Changes to an antibody Fv modelled against an ArsR family regulator

The target is an ArsR family transcriptional regulator from Actinomycetota, possibly a single domain of it: MTTAIAALTDDHCRALAKVAERPRRHDRLVVDLSDDLPGAGATDRGAEALVWLDAHGLASGPSSALGVWQLTSRGRAMLGQVQSRVGGQ

The starting Fv, numbered sequentially along each chain, is: VH: EVQLVESGPGLVQPSQSLSITCTVSGFSPKYYIIHWVRQSPGKGLEWLGVIYWNGSTEYNAAFISRLSITKDNSKSQVFFKMNSLQPNDTAVYYCDRKDFNKYYFDYWGQGTLVTVSA VL: DVLMTQSPLSLPVSLGDQASISCRSSQTDGGGGGNELLEWYLQKPGQSPKLLIYKVSNRAYGVPDRFSGSGSGTDFTLKISRVEAEDLGVYYCFQTTLDGYTFGGGTKLEIK

Predicted complex (target, then binder):
Amino acid sequence: MTTAIAALTDDHCRALAKVAERPRRHDRLVVDLSDDLPGAGATDRGAEALVWLDAHGLASGPSSALGVWQLTSRGRAMLGQVQSRVGGQ
Amino acid sequence: EVQLVESGPGLVQPSQSLSITCTVSGFSPKYYIIHWVRQSPGKGLEWLGVIYWNGSTEYNAAFISRLSITKDNSKSQVFFKMNSLQPNDTAVYYCDRKDFNKYYFDYWGQGTLVTVSA
Amino acid sequence: DVLMTQSPLSLPVSLGDQASISCRSSQTDGGGGGNELLEWYLQKPGQSPKLLIYKVSNRAYGVPDRFSGSGSGTDFTLKISRVEAEDLGVYYCFQTTLDGYTFGGGTKLEIK
């Protein structure tokens, strides 16, 4: 399944960037991401965005003894495109 | 409303396996994570493990060799299995969904007492 | 391996006293600067644990303002400004780190 950059919401883009910063367990990442999300329901939206990234092959959630989020190769490429788009508007 | 209910055997013989079912309602385990915690007179609360929305698990290192957590999303059930029980495994066992939003609600079952005969 | 050390193990008080409970972790959770995932729970006999404080210092829904949490890094404190009878029970800290999830050993708050 290939996800186009136009399908990403702002929450998805913020989630991609947050996953890329450093390895974190799910609970830590949800809180850190939620602190960056504007508006109501930030924690639920953060968790939903992360699950969405996992389902679309852009990030891998906890699946091993390490238990941390990581971007996939596809997710790193998508983040690069997102950051070029945001920077250029 | 979010609810979690543990169902377990009550009494277990030494060396036997423990199986507990956590039945959830008001949310789907397909999209959330569930922690397992126990409480014993000697050690208080102990975190045992967690199952994630995608079925991946993590376990407390002290229990990893004898603990298995699985789930069935279609039945809204999470399954806890622990092998080789001994008397010091006597405890109340809980399933727990933590919520980290602005209103921070923590959803625990009422717990199920498991006694391992001496 | 993360160790959470609570002190004291038992804290006898009179109603109306201030109480202070300490929790120390063997390592930080990587959050830094008071953004640690450190929680406080109260458990009464026969009941499930109830969340009091999350993210070091934020009161959970419905928790009275006589409860306050503070700390950073590896050292955290729960304070109760005026102990009431409904506050009696066992208090636990809980932390999420890169190495896993850990409860403290508990502090029993009881009447002198």

All structures, and all gains and losses in binding, come from computation and not from experiment.

1. Heavy S56H + K102S with light K55F gives a predicted loss against the starting design, which remains the reference. In that design, heavy Ser56 in CDR-H2 hydrogen-bonds to the backbone of target Pro62, while light Lys55 in CDR-L2 lies against target Val31 and forms a salt bridge with Asp35. Heavy Lys102 has no consistent partner. The mutant cannot be placed reliably, so the loss of these polar interactions is only a possible cause.

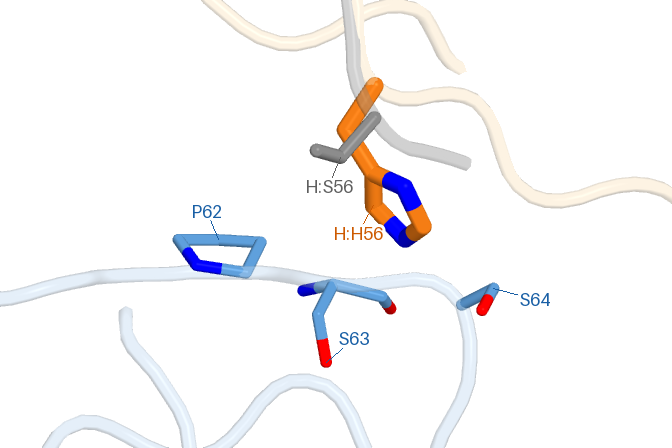
Heavy S56H near target Pro62, Ser63 and Ser64, with the old side chain gray, the new one orange and target residues blue. These views use one predicted model apiece and draw its polar contacts as dashes; the text goes by what most predictions agree on, which may be fewer bonds.

2. Heavy Y52W + N101T with light T97P + L98K leaves predicted binding about the same and is not kept. Heavy Trp52 retains the contact with target Pro62 and adds His26. In CDR-H3, heavy Thr101 hydrogen-bonds to target Asp44, which also gains a salt bridge from heavy Lys102. In CDR-L3, light Pro97 loses the backbone hydrogen bond to target Arg25, and light Lys98 only grazes that residue. These effects may cancel.

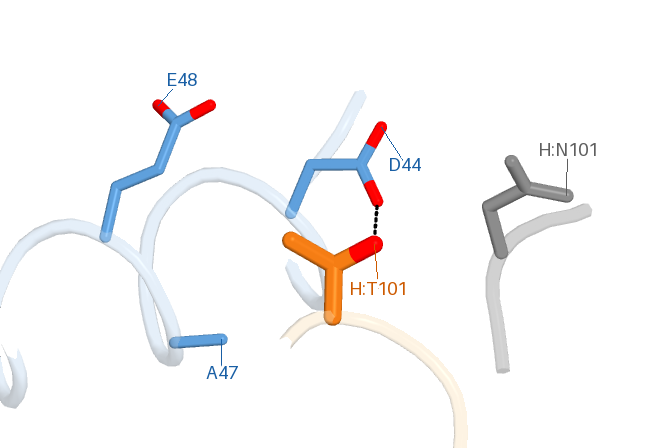
Heavy N101T near target Asp44, Ala47 and Glu48, with the old binder overlaid on the new pose.

3. A large predicted loss follows heavy Y52F + Y104F with light G30N + L98I. Both tyrosines lose their hydroxyl groups, although only heavy Tyr52, against target Pro62, has a clear contact in the reference. Light Gly30 in CDR-L1 and light Leu98 sit at the fringe of the interface. No dependable pose emerges, and the loss cannot be assigned to one change.

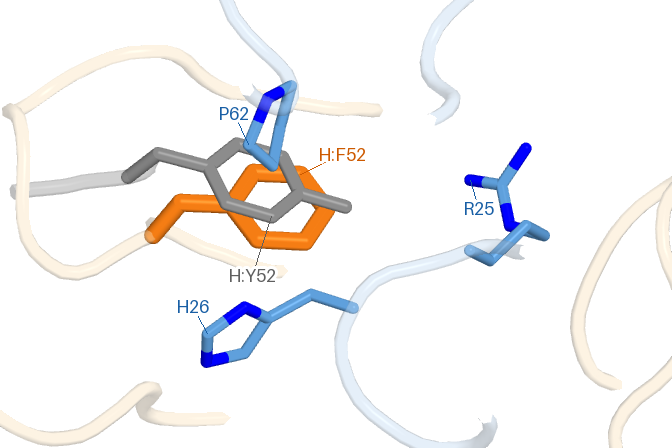
Heavy Y52F near target Arg25, His26 and Pro62.

4. Heavy Y31R yields a predicted gain and becomes the reference. The CDR-H1 tyrosine has no regular contact with the target, whereas the arginine just reaches target Glu48. So light a contact explains little, but a long, positive side chain plausibly suits a helix that carries both Asp44 and Glu48.

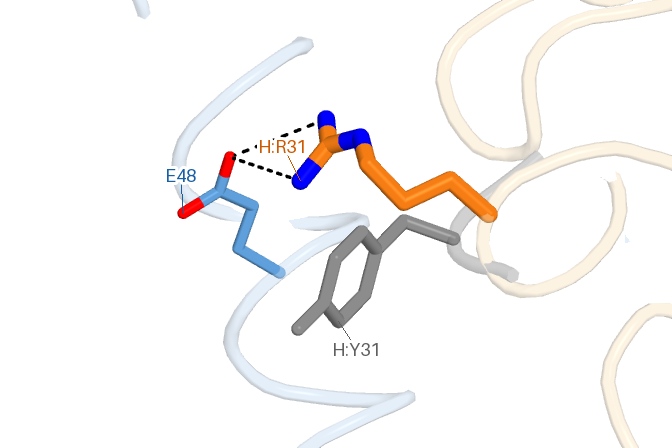
Heavy Y31R near target Glu48.

5. Light G31D produces a predicted loss. The glycine only brushes target Arg28, while the aspartate forms salt bridges with Arg22 and Arg28. It also comes close to the like charge of target Asp32, and heavy Asn101 loses its contact with target Asp44. Repulsion, or reduced freedom in this glycine-rich loop, may outweigh the new ion pairs.

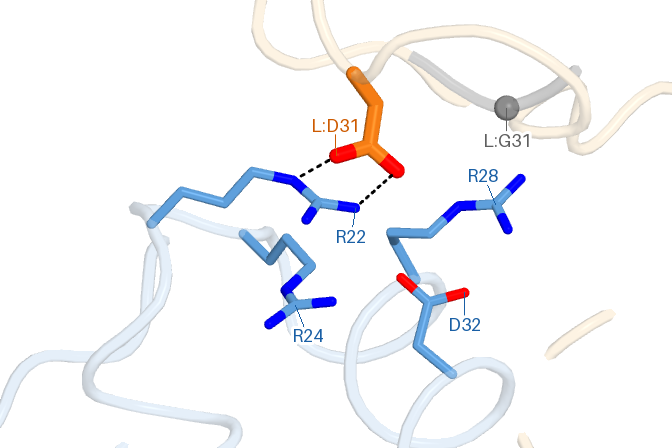
Light G31D near target Arg22, Arg28 and Asp32, with the old binder overlaid on the new pose.

6. For heavy Y52L, the predicted loss is large. Leucine replaces the ring that rests on target Pro62, and the complex no longer has a trustworthy pose. Aromatic rings stack well on proline, which may be why leucine is a poor substitute. A polar group on the ring could also matter: tryptophan appears in a neutral mutant and phenylalanine in a much poorer one, though both come with other changes.

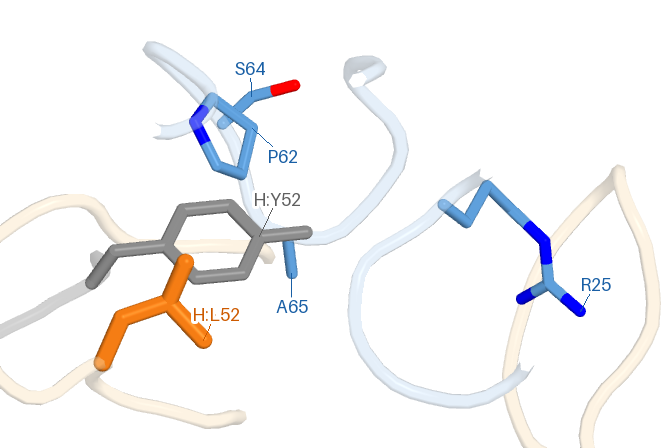
Heavy Y52L near target Arg25, Pro62, Ser64 and Ala65.

7. Heavy R31V + Y103M with light N35L + L98A results in a predicted loss. Heavy Val31 does not reach target Glu48. In CDR-H3, heavy Met103 keeps the tyrosine's contact with target Asp27 but trades Val31 for His26 and Val30. Light Leu35 meets target Val31 yet gives up the asparagine's hydrogen bond to Asp35. The backbone bonds from light positions 35 and 98 survive, so the cost may lie in the lost charge and polar side chains.

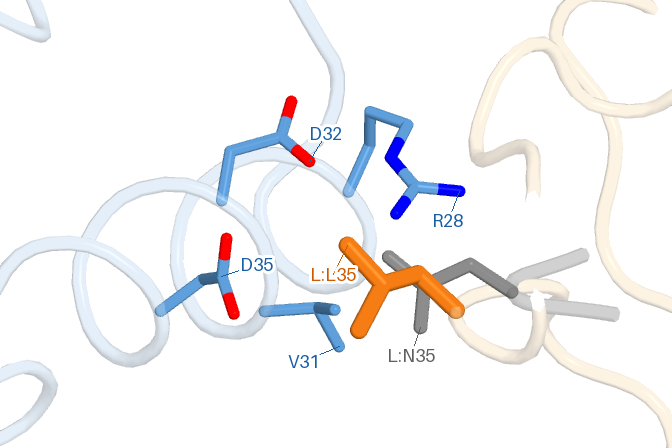
Light N35L near target Arg28, Val31, Asp32 and Asp35.

8. With light T96V, predicted binding is essentially unchanged, and the reference stands. The CDR-L3 threonine skims target Arg25 and Asp27. The similarly shaped valine sits more firmly against Asp27, which also gains a hydrogen bond from light Tyr101. The threonine hydroxyl appears dispensable, and the added contacts bring no evident benefit.

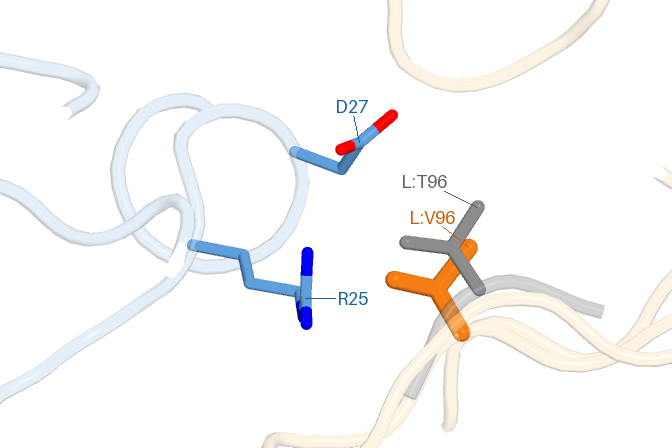
Light T96V near target Arg25 and Asp27.

9. Heavy W53Y + F100Y with light G30I + N35Y shows a large predicted loss. In the reference, heavy Trp53 in CDR-H2 lies among target His26, Val51, Pro62 and Trp69 and hydrogen-bonds to Asp54, a role that the smaller tyrosine may not fill. The other changes affect heavy Phe100 beside target Val51, light Gly30 near target Arg28 and light Asn35 at target Asp35. The mutant's pose is too uncertain to separate their effects.

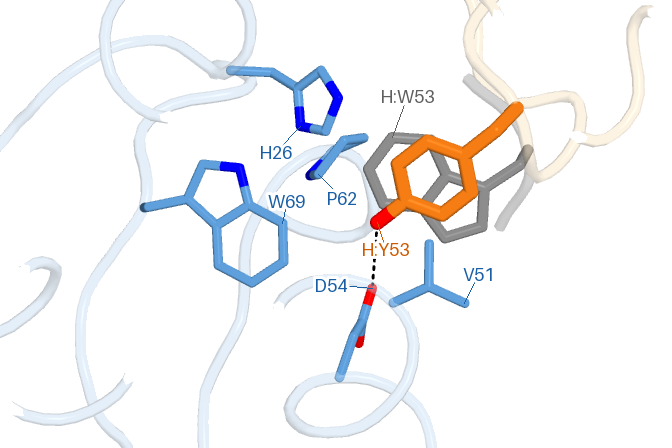
Heavy W53Y near target His26, Val51, Asp54, Pro62 and Trp69.

10. Heavy F100Y with light G30T + L98Y brings a large predicted loss. Heavy Phe100 in CDR-H3 contacts target Val51 and makes a backbone hydrogen bond to His26, whereas the tyrosine shifts to Asp27, Val30 and Thr43 and forms different hydrogen bonds. Light Tyr98 loses the backbone bond to target Arg25, and light Thr30 has no lasting contact. The new interactions apparently fail to make up for the old arrangement. Every mutant so far that alters light Gly30 fares much worse, though always with other changes present.

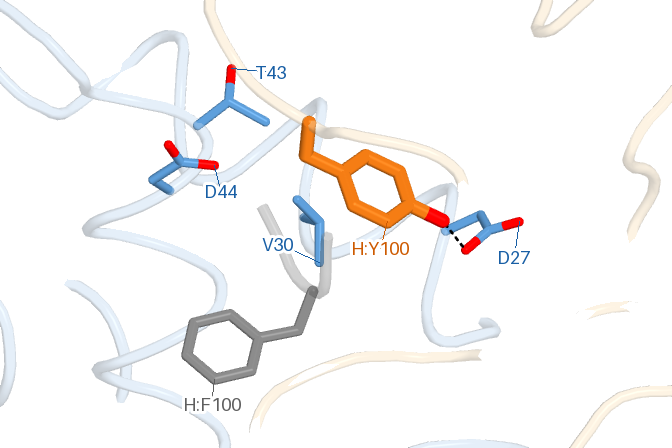
Heavy F100Y near target Asp27, Val30, Thr43 and Asp44, with the old binder overlaid on the new pose.

11. A predicted gain comes with heavy T57S + F100I and light L98F, and this mutant becomes the reference. Heavy Ile100 preserves the contacts with target His26 and Val51 and adds Ala47. Light Phe98 keeps its backbone bond to target Arg25 while spreading over Pro23, Leu66 and Val68, and light Asn35 now meets target Val31. Heavy Ser57 stays peripheral, near target Ser64. Better nonpolar packing is a likely reason, but no single change can be credited.

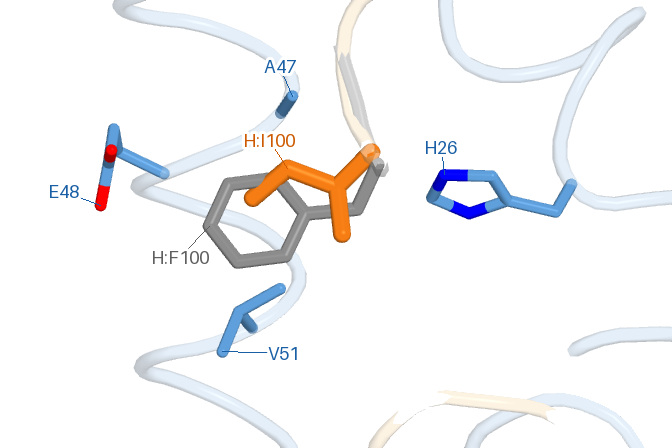
Heavy F100I near target His26, Ala47, Glu48 and Val51.

12. Heavy R31L + I100L with light Y101R leads to a predicted loss. In the current reference, heavy Arg31 forms salt bridges with target Asp44 and Glu48, which leucine cannot make. Heavy Leu100 loses the hold on target His26 and Val51. Light Arg101 pairs with target Asp27 but crowds the positive Arg25, and light Thr97 loses its backbone bond to that arginine. A few new packing contacts elsewhere do not appear to compensate.

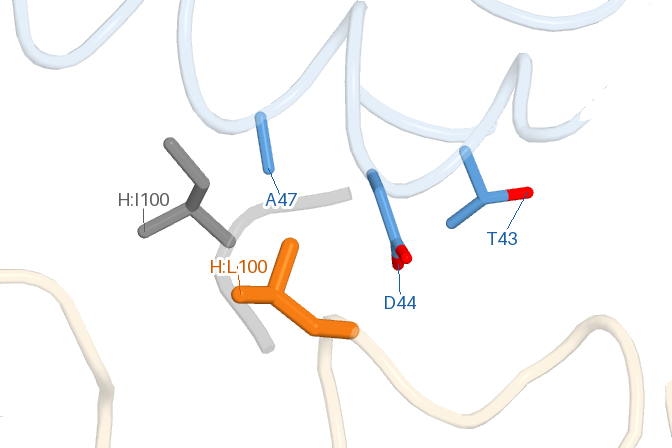
Heavy I100L near target Thr43, Asp44 and Ala47, with the old binder overlaid on the new pose.

13. Heavy N54K makes no appreciable difference to predicted binding and is not retained. In CDR-H2, the asparagine's hydrogen bond to target Asp54 gives way to a salt bridge. Some contacts appear elsewhere, while heavy Trp53, Ile100 and Asn101 lose those with target Val51, Ala47 and Thr43, respectively. Either a neutral or a charged donor seems acceptable here.

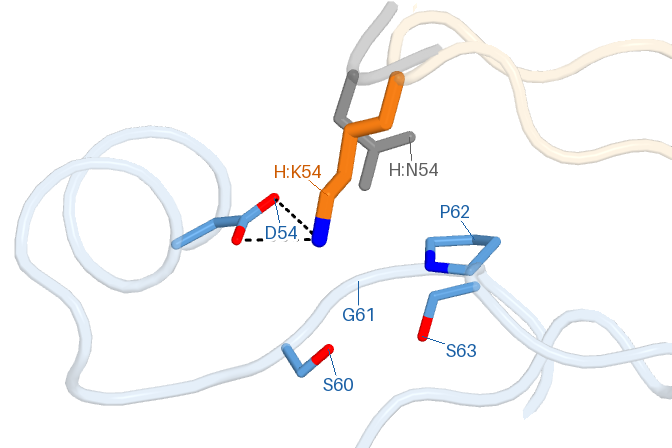
Heavy N54K near target Asp54, Gly61, Pro62 and Ser63.

14. The outcome of heavy S57T + I100M + K102S with light T97N is a predicted loss. Heavy Met100 keeps target His26 and Val51 but lacks isoleucine's contact with Ala47. Heavy Thr57 and Ser102 remain marginal, and light Asn97 preserves the backbone bond to target Arg25. The flexible methionine may fit less snugly, but these small differences do not clearly account for the result.

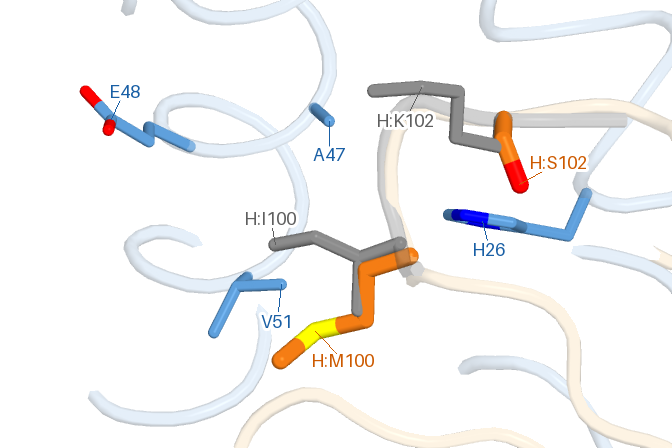
Heavy I100M + K102S, with target His26, Ala47, Glu48 and Val51.

15. Heavy Y32T + K102Y with light K55L + T97N gives a predicted gain and becomes the reference. The lysines only graze the target, while heavy Tyr102 rests against target Asp27 and Val31, and light Leu55 also covers Val31. Heavy position 32 stays off the interface, and light Asn97 keeps the bond to target Arg25. Heavy Asn101 loses target Asp44, and light Asn35 loses target Val31 and Asp35. Burying the valine under nonpolar surface may outweigh these losses, although no change is tested alone.

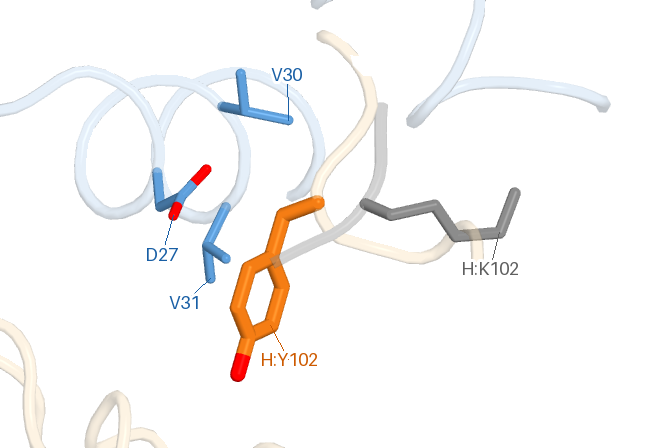
Heavy K102Y near target Asp27, Val30 and Val31.

16. Light N35W + L55M + F98W incurs a large predicted loss. The backbone bonds to target Arg28 and Arg25 persist, and light Trp98 adds a contact with target Pro23. Light Trp35 and Met55 both contact target Val31, but heavy Tyr102 and Tyr103 no longer do. The bulkier light chain may be displacing CDR-H3 from this patch.

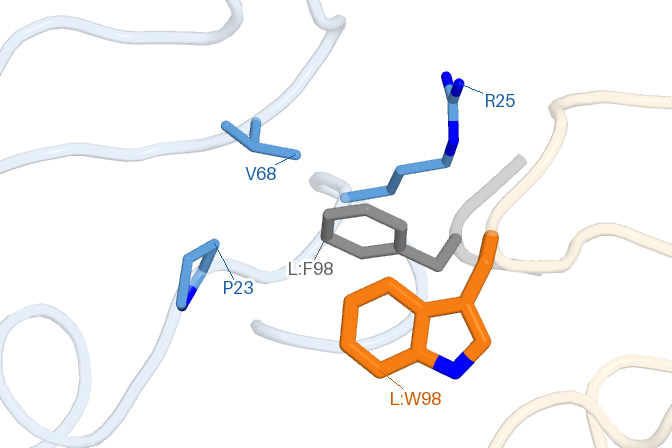
Light F98W near target Pro23, Arg25 and Val68.

17. Light G30A causes a large predicted loss. The glycine lies only loosely against target Arg22 and Arg28, and the alanine has no persistent contact. Heavy Tyr102 loses target Val31, while heavy Asn101 regains target Asp44. These shifts scarcely explain the size of the effect. Since asparagine, isoleucine and threonine here also accompany large losses, CDR-L1 may need a backbone conformation that only glycine adopts easily.

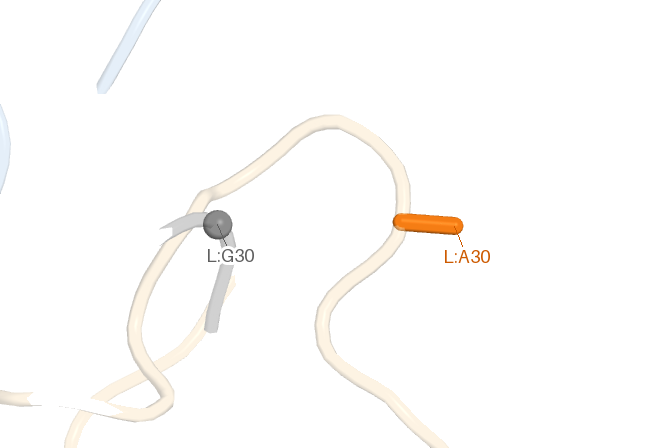
Light G30A, with the old binder overlaid on the new pose and no target residue close enough to draw.

The best design overall is mutant 15, which carries heavy Y31R + Y32T + T57S + F100I + K102Y and light K55L + T97N + L98F. It shows a large predicted gain over the start, and its interface is modelled with confidence. Its sequence is: VH: EVQLVESGPGLVQPSQSLSITCTVSGFSPKRTIIHWVRQSPGKGLEWLGVIYWNGSSEYNAAFISRLSITKDNSKSQVFFKMNSLQPNDTAVYYCDRKDINYYYFDYWGQGTLVTVSA VL: DVLMTQSPLSLPVSLGDQASISCRSSQTDGGGGGNELLEWYLQKPGQSPKLLIYLVSNRAYGVPDRFSGSGSGTDFTLKISRVEAEDLGVYYCFQTNFDGYTFGGGTKLEIK

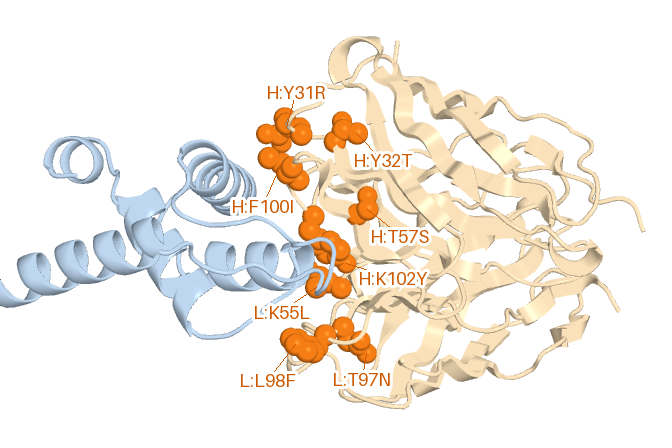
The final complex, with the target pale blue, the binder pale orange and side chains that differ from the start as orange spheres.

For this target, the predictions favor large aromatic side chains in CDR-H2, with heavy Tyr52 on target Pro62 and heavy Trp53 among target His26, Val51, Pro62 and Trp69. They favor a branched nonpolar residue, heavy Ile100, against target Ala47 and Val51, and cover for target Val31 from heavy Tyr102, heavy Tyr103 and light Leu55. Most of these preferences rest on combined changes.

Around this packing, the favored design matches the target's polar groups. Heavy Arg31 pairs with target Asp44 and Glu48, heavy Glu58 with target Arg25, and light Asp29 with target Arg28. Heavy Asn54 and Ser56 hydrogen-bond to target Asp54 and Pro62, while backbone bonds link heavy Ile100 to target His26, light Asn35 to target Arg28, and light Asn97 and Phe98 to target Arg25.

The predictions argue most clearly against replacing light Gly30 or putting leucine at heavy position 52. They also suggest avoiding extra light-chain bulk near target Val31, and new charges that sit beside a like charge, even when they form a salt bridge.